The target is signal peptidase I from [Leptolyngbya] sp. PCC 7376, an enzyme of the family that cuts signal peptides from exported proteins. The sequence used here may be just one domain of it.

Target sequence: MVQISGDSMYPTYRDGTRVLVNLDAYLQKTPESKDVVLALHPFKIGVYIIKRVSHVTDDGRYFVVGDNSFSSSDSRGFGPLRLEKILGRVIETRSHE

The binder is an antibody Fv, and residues are numbered sequentially along each chain.

Starting design: VH: EVQLVESGGGLIQPGGSLRLSCVVSGFTISDNYMSWIRQAPGKGLEWVSVILDNGHTYYADSVKGRFTISRDSSQNTLYLQMNSLRAEDTAVYYCARFGGAFDAWGQGTLVTVSS VL: DIQMTQSPSPLSASVGDRVTITCQASQDIHPFLNWYQQKPGKAPKLLIHDASNLQAGVPSRFSGSGSGTDFTFTISSLQPEDIATYYCQQGYGPPWTFGGGTKVEIK

Computed backbone of the complex, before any changes:
């Protein structure tokens, strides 16, 4: 169970939304376009991020973006992520009503 | 309300230095990608520099080694130190936030480099 | 660097006309292209992000489309207040680059 902090996935996930992450999603297959992933921030040690995979780059890395067009720190600034930074796939939310 | 207010522009001779400031309200600059964008009189827009939320900086080739972007998070203020100024640096300089697009802009400050 | 080629420039049209501006990127930028409006003496204003998504408060006569290298910005029925210069900008990654601009005038 992971809780969303911030607005980068608005309106898909609001600040404070709790989500389930399948940590085994990528043991046998790689992330695909449109998957929502839990990942490690490439430059902030110990910081987790939740973003959507836009595409796979020609060199096999994963370009991730937030769903919020007004507030996302993502691959458009820090570049695409290596697979090792992608920890799992978001699969479910727990609604607060 | 989001506001970005630039200051520090003026007339300077070639080789001189200026420091631009951008005071921000309505959001925290250290949580965002903050950028300078310039526009020479009668010309198009040119990106100059960015500081990422992690503090990493990037520069356009035309200004590398001469310009330094920085911030003071306690004052919510972005800076551009401009050294070794040239006539081609003459422009209106805008402070802007990037979050996938430049969605918030200041009104700009004019820098004129002329003998 | 990703070069952005914008056309036409300038453009004259009548009130009520459909106006189309195109933008071509020198490499694949997926949908990460933004459109801005700038009126004289003012800062640019973001109209459309990520090729086709209108900003809040932007009139529905403005639209955008495209992905990859070829992008289109359309004003379905030109209004007098739409006199401005329009810029495309690749938002894929730094160094962020802009098209040369299209000045739209009423003839």

The site on the target takes in loop residues H41, F43, K44 and N68 through S73, strand residues S54, H55, F63 and V65, and a helical stretch from S75 to F78. Every structure and every effect on binding described here is computed, and none is measured. Each trial makes a swap in the parent sequence, meaning the best design so far. The first parent is the starting design, which has no reliable modelled position on the target.

Q: In trial 1, what does heavy-chain D103Y, in CDR-H3, do to the starting design?

A: It ranks worse, and the parent sequence stays as it is. The swap trades a small acidic side chain for a large aromatic one, but the model cannot place the antibody with confidence in either case. There are therefore no trustworthy contacts to explain the drop.

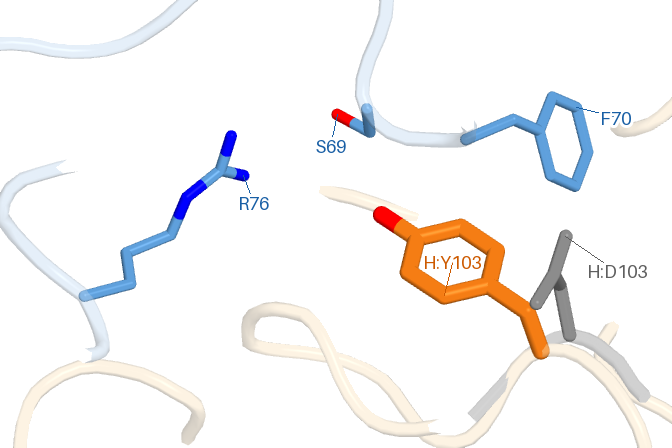
Heavy-chain D103Y near target S69, F70 and R76, with the old side chain in gray, the new one in orange and target residues in blue. Only one of the repeated predictions is pictured each time, with dashes for its possible hydrogen bonds; the text counts only contacts that most of the models share.

Q: Trial 2 makes heavy-chain Y33D in CDR-H1. How does the design fare?

A: The swap is predicted to boost binding and is carried forward. With tyrosine, the antibody has no settled position. With aspartate it has one, and heavy-chain D33 lies against target S73 and hydrogen-bonds to it. A carboxylate is a good partner for a serine, and the shorter side chain may also let this loop approach the target more closely than a bulky ring allows.

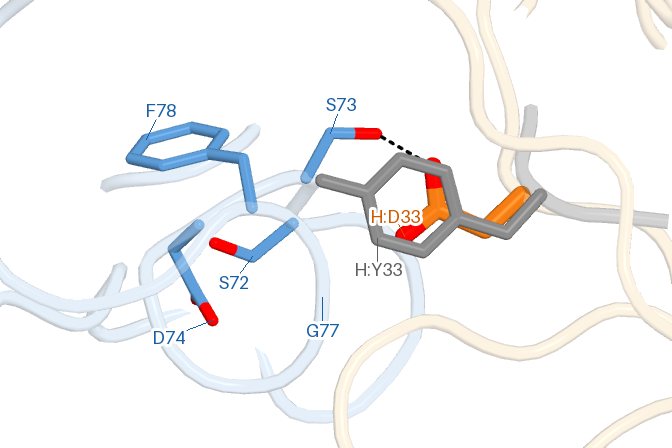
Heavy-chain Y33D with target S72, S73, D74, G77 and F78.

Q: What follows from light-chain W96Y, in CDR-L3, in trial 3?

A: This design ranks better and becomes the parent sequence. The tryptophan only grazes target R76, whereas the tyrosine forms a hydrogen bond to that residue's backbone. Tyrosine keeps an aromatic ring here and carries a hydroxyl at its tip, which probably turns a loose contact into a directed one.

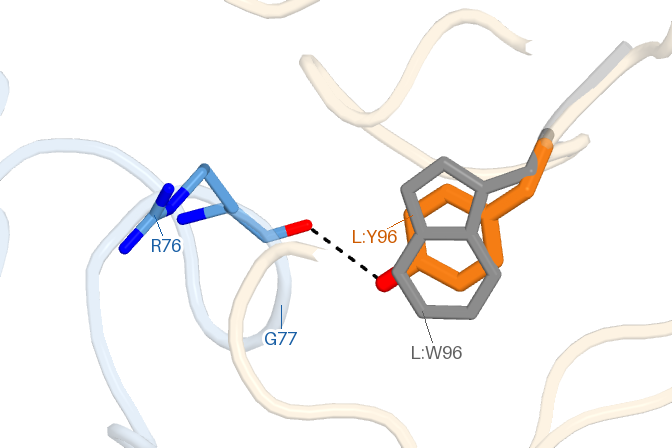
Light-chain W96Y with target R76 and G77.

Q: Trial 4 replaces a polar residue of CDR-L2 with a hydrophobic one, through light-chain N53I. What is the effect?

A: The change is predicted to be neutral and is not kept. Neither asparagine nor isoleucine makes a lasting contact with the target, so the added hydrophobic surface seems to have nothing to rest on. Elsewhere, heavy-chain D33 shows closer packing with target S73, without an accompanying rise in rank.

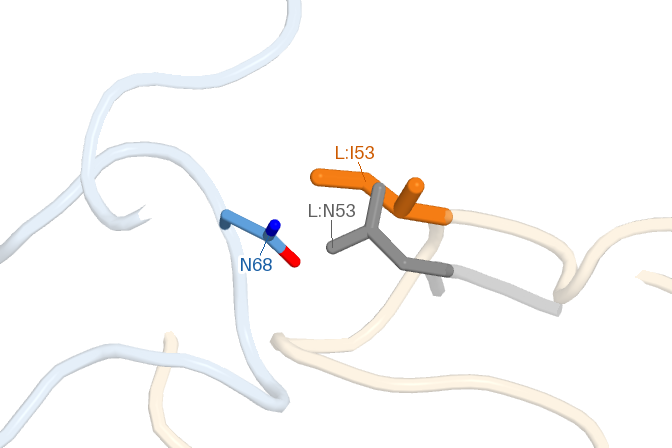
Light-chain N53I with target N68.

Q: What happens in trial 5, when light-chain Y96F removes the tyrosine hydroxyl?

A: Binding is predicted to diminish, so Y96 stays. Phenylalanine cannot make the hydrogen bond to the backbone of target R76 and is left just brushing that residue, much as tryptophan was. Because tyrosine and phenylalanine differ only by the hydroxyl, this comparison is good evidence that the polar tip gives tyrosine its advantage over both other aromatics.

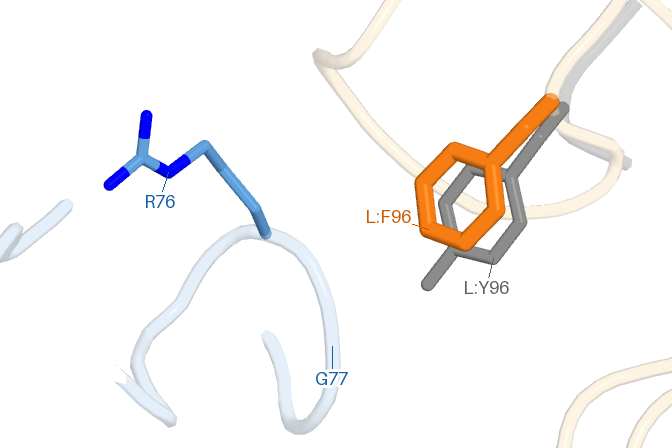
Light-chain Y96F with target R76 and G77.

Q: Trial 6 puts a branched aliphatic side chain into CDR-L1 with light-chain F32I. How does it compare with the parent sequence?

A: It ranks far worse and is discarded. In the parent, light-chain F32 rests against target S54, F63, V65 and R76, spanning strand and helical parts of the site. With isoleucine, the model no longer finds a dependable placement for the antibody. The broad, flat ring appears to be an anchor for the whole interface.

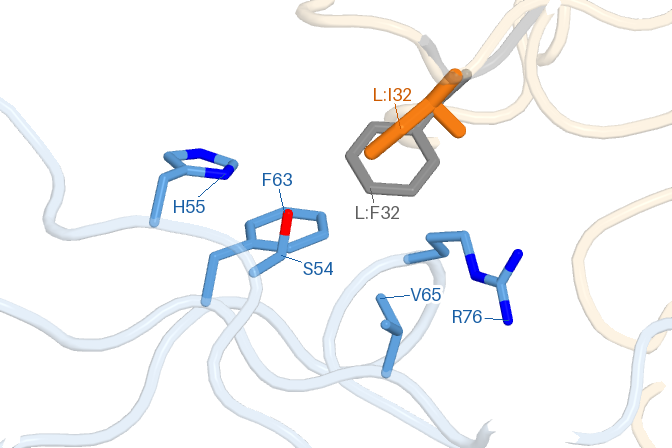
Light-chain F32I with target S54, H55, F63, V65 and R76.

Q: What does leucine do at the same position, as light-chain F32L in trial 7?

A: This swap is predicted to be strongly deleterious, and F32 is retained. Leucine still sits against target F63 and R76 but gives up S54 and V65. A new hydrogen bond from light-chain Q55 to target S69 does not make up the difference. Taken together, the two aliphatic variants suggest that hydrophobicity alone is insufficient, and that this patch needs the size and shape of a ring.

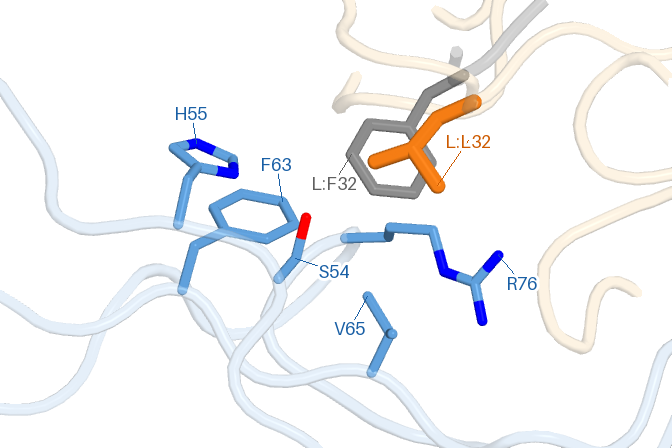
Light-chain F32L with target S54, H55, F63, V65 and R76.

Q: In trial 8, heavy-chain D33H exchanges the CDR-H1 carboxylate for an imidazole. What is the result?

A: The design ranks worse, leaving D33 in place. Histidine lies against target S73 but does not reproduce aspartate's hydrogen bond to it. Although histidine can form hydrogen bonds, its larger ring presumably cannot present a polar atom at the necessary distance and angle here.

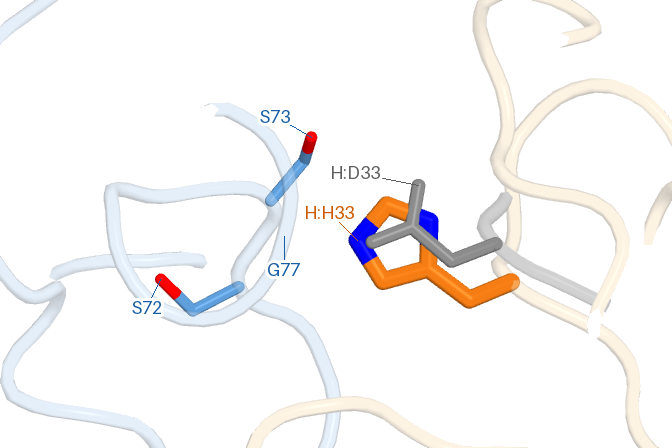
Heavy-chain D33H with target S72, S73 and G77.

Q: Trial 9 adds a small polar side chain to CDR-H3 through heavy-chain G99S. What comes of it?

A: The prediction is neutral, and the parent sequence is unchanged. Glycine makes only glancing contact with target F70, S71, S72 and R76. Serine hydrogen-bonds to the backbone of target S69 and settles against F70. These contacts do not explain the flat result, although burying a hydroxyl or restricting a glycine's flexibility could offset what they bring.

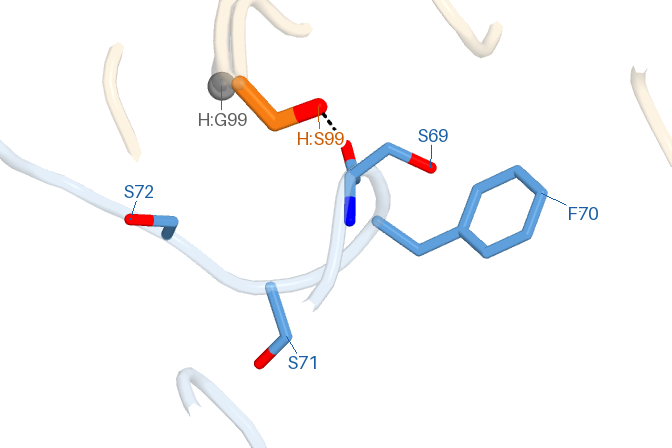
Heavy-chain G99S with target S69, F70, S71 and S72.

Q: How does the design respond to heavy-chain G100R, the next position in CDR-H3, in trial 10?

A: The swap is predicted to diminish binding sharply and is dropped. Glycine lightly touches target S72 and R76, and with arginine the antibody loses its well-defined position altogether. A long, positive side chain may be too large for this spot, may be repelled by target R76, or may disturb a loop shape that depends on glycine. This trial cannot separate those possibilities.

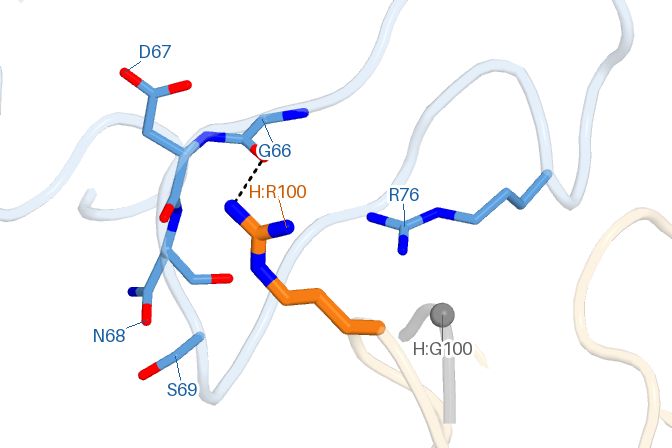
Heavy-chain G100R with target G66, D67, N68, S69 and R76.

Q: Trial 11 removes a side chain from CDR-H2 with heavy-chain N54G. What is the outcome?

A: It is predicted to be beneficial, and G54 joins the parent sequence. Asparagine leans on target F43, while glycine merely skims K44, so the direct contacts do not account for the gain. The neighbours change too: heavy-chain D53 moves its hydrogen bond from target S73 to H41, and heavy-chain D33 packs against S73. Glycine plausibly lets the loop bend so that these aspartates each have a suitable partner.

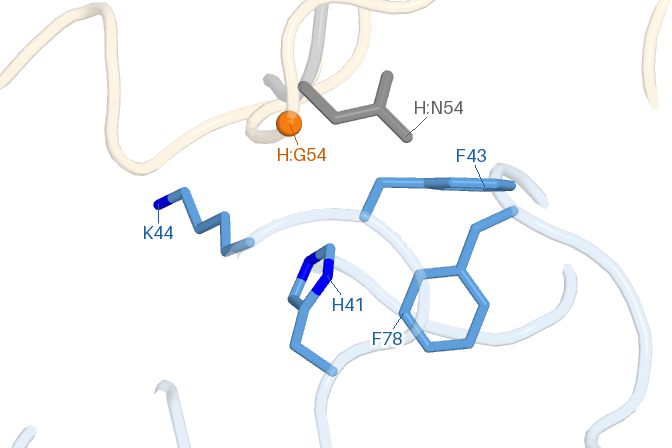
Heavy-chain N54G with target H41, F43, K44 and F78.

Q: What does heavy-chain L52F, which enlarges a hydrophobic side chain in CDR-H2, do in trial 12?

A: It ranks worse, so L52 remains. Leucine fits against both target G77 and F78, but phenylalanine keeps only G77. The hydrogen bond between light-chain H49 and target S69 also disappears. The rigid ring may fit this surface poorly and nudge the antibody enough to disturb the other chain.

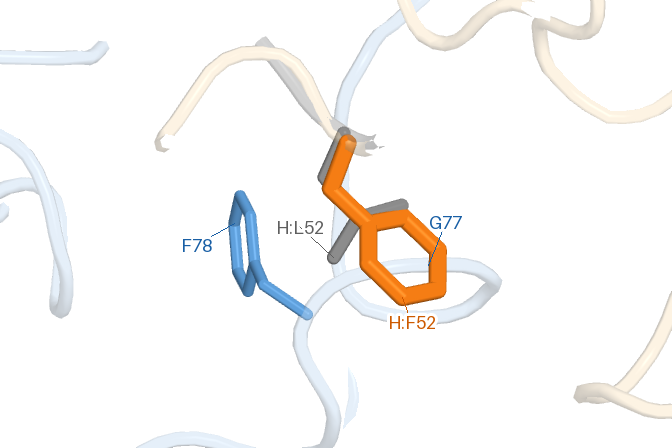
Heavy-chain L52F with target G77 and F78.

Q: Trial 13 applies heavy-chain D103Y to the current parent sequence. How does it fare in this background?

A: Here it is predicted to be neutral, and it is not adopted. Aspartate already rests on target F70. Tyrosine keeps that contact and adds a hydrogen bond to the F70 backbone, while light-chain Q55 also comes to lie against F70. The contacts leave the lack of improvement unexplained. Since the same swap ranks worse in the starting design, its effect evidently depends on the surrounding sequence.

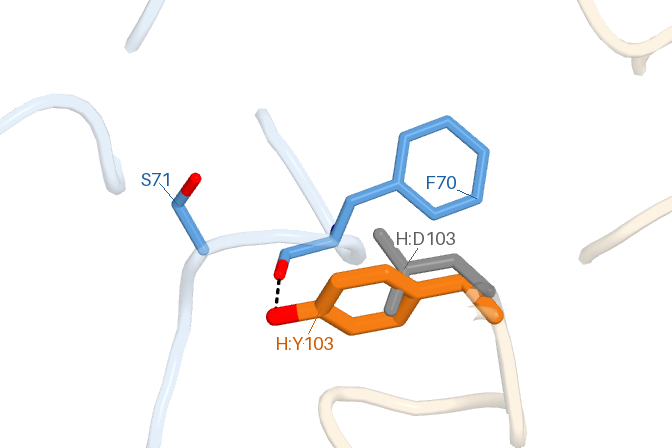
Heavy-chain D103Y with target F70 and S71.

Q: In trial 14, heavy-chain D33R reverses a charge in CDR-H1. What is the effect?

A: The swap is predicted to be deleterious, and the parent keeps D33. Arginine still lies against target S73, but hydrogen-bonds to the backbone of S72 instead. Heavy-chain D53 shifts its hydrogen bond from target H41 back to S73 while losing its packing there, and heavy-chain L52 loses target F78. New contacts from light-chain H49 to target F70 and light-chain D50 to target S69 do not compensate. Aspartate outranks tyrosine, histidine and arginine here, which suggests a preference for a short, acidic partner for S73.

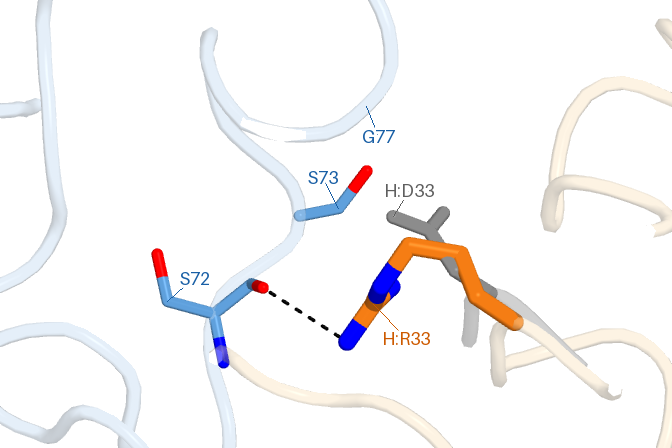
Heavy-chain D33R with target S72, S73 and G77.

Q: Trial 15 exchanges a CDR-L3 aromatic for a small amide through light-chain Y92N. What happens?

A: The design ranks about the same, and the parent sequence stands. Tyrosine hydrogen-bonds to target H55 and lies against H55 and F63, whereas asparagine makes only faint contact with target F63, S75 and R76. The backbone of heavy-chain D31 gains a hydrogen bond to target S73. Either that offsets the loss, or the tyrosine contributes less than its contacts imply.

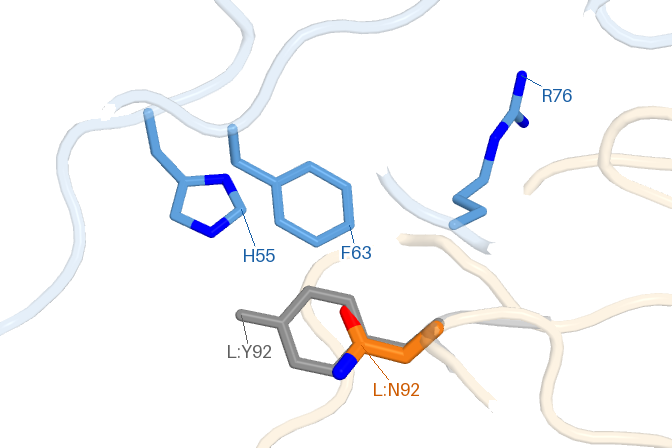
Light-chain Y92N with target H55, F63 and R76.

Q: What does light-chain Y92A, which trims that side chain to a methyl group, do in trial 16?

A: It is predicted to be neutral as well, so Y92 is kept. Like asparagine, alanine loses the hydrogen bond to target H55 and only grazes F63, S75 and R76. This time no new contact appears elsewhere, which favors the view that the tyrosine adds little. A residue can look well engaged in a model and still be dispensable.

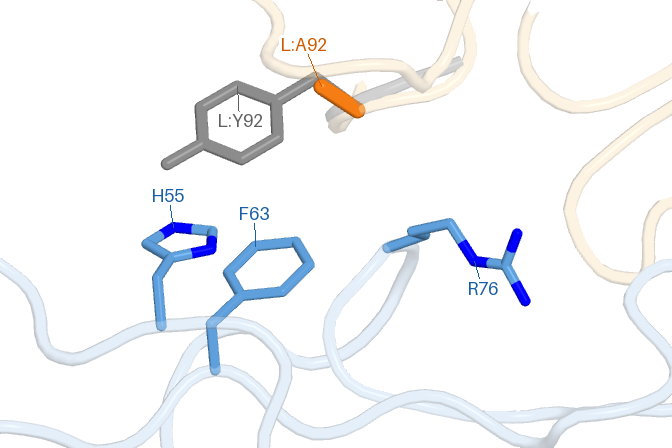
Light-chain Y92A with target H55, F63 and R76.

The best design overall is the one from trial 11, carrying heavy-chain Y33D/N54G and light-chain W96Y. It ranks far better than the starting design, and its interface is predicted with moderate confidence.

Final design: VH: EVQLVESGGGLIQPGGSLRLSCVVSGFTISDNDMSWIRQAPGKGLEWVSVILDGGHTYYADSVKGRFTISRDSSQNTLYLQMNSLRAEDTAVYYCARFGGAFDAWGQGTLVTVSS VL: DIQMTQSPSPLSASVGDRVTITCQASQDIHPFLNWYQQKPGKAPKLLIHDASNLQAGVPSRFSGSGSGTDFTFTISSLQPEDIATYYCQQGYGPPYTFGGGTKVEIK

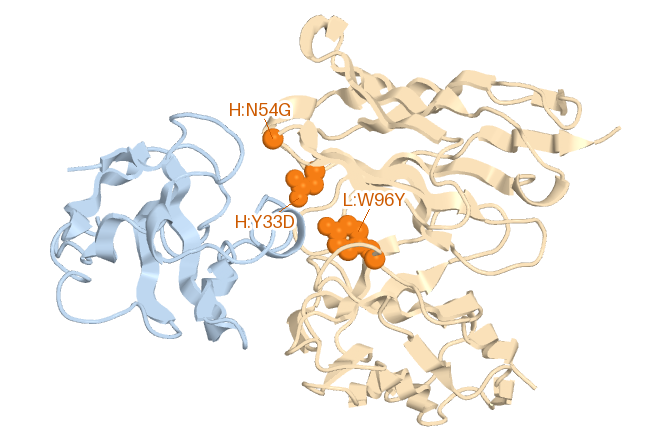
The whole final complex, with the target in pale blue, the binder in pale orange and the side chains that differ from the start as orange spheres.

For this target, the predictions favor an aromatic ring at light-chain 32 to cover target F63, V65 and R76, and a tyrosine at light-chain 96 whose hydroxyl reaches the R76 backbone. On the heavy chain they favor aspartate at 33 for target S73, leucine at 52 for G77 and F78, glycine at 54 beside the D53 that bonds to H41, and glycine at 100, whose backbone pairs with that of S69.

Other contacts support the final model, though no swap tests them directly. Heavy-chain D31 and D53 form salt bridges with target K44, and light-chain D50 forms one with R76. Heavy-chain H56 and F98 rest on target F43 and R76 respectively, while light-chain H30 and H49 hydrogen-bond to target H55 and S69.

The predictions argue against aliphatic replacements at light-chain 32, losing the hydroxyl at light-chain 96, bulky or basic side chains at heavy-chain 33, phenylalanine at heavy-chain 52 and arginine at heavy-chain 100. The swaps tried at light-chain 53 and 92, at heavy-chain 99 and, in the improved background, at heavy-chain 103 make little predicted difference, so an extra contact is not in itself a reason to expect tighter binding.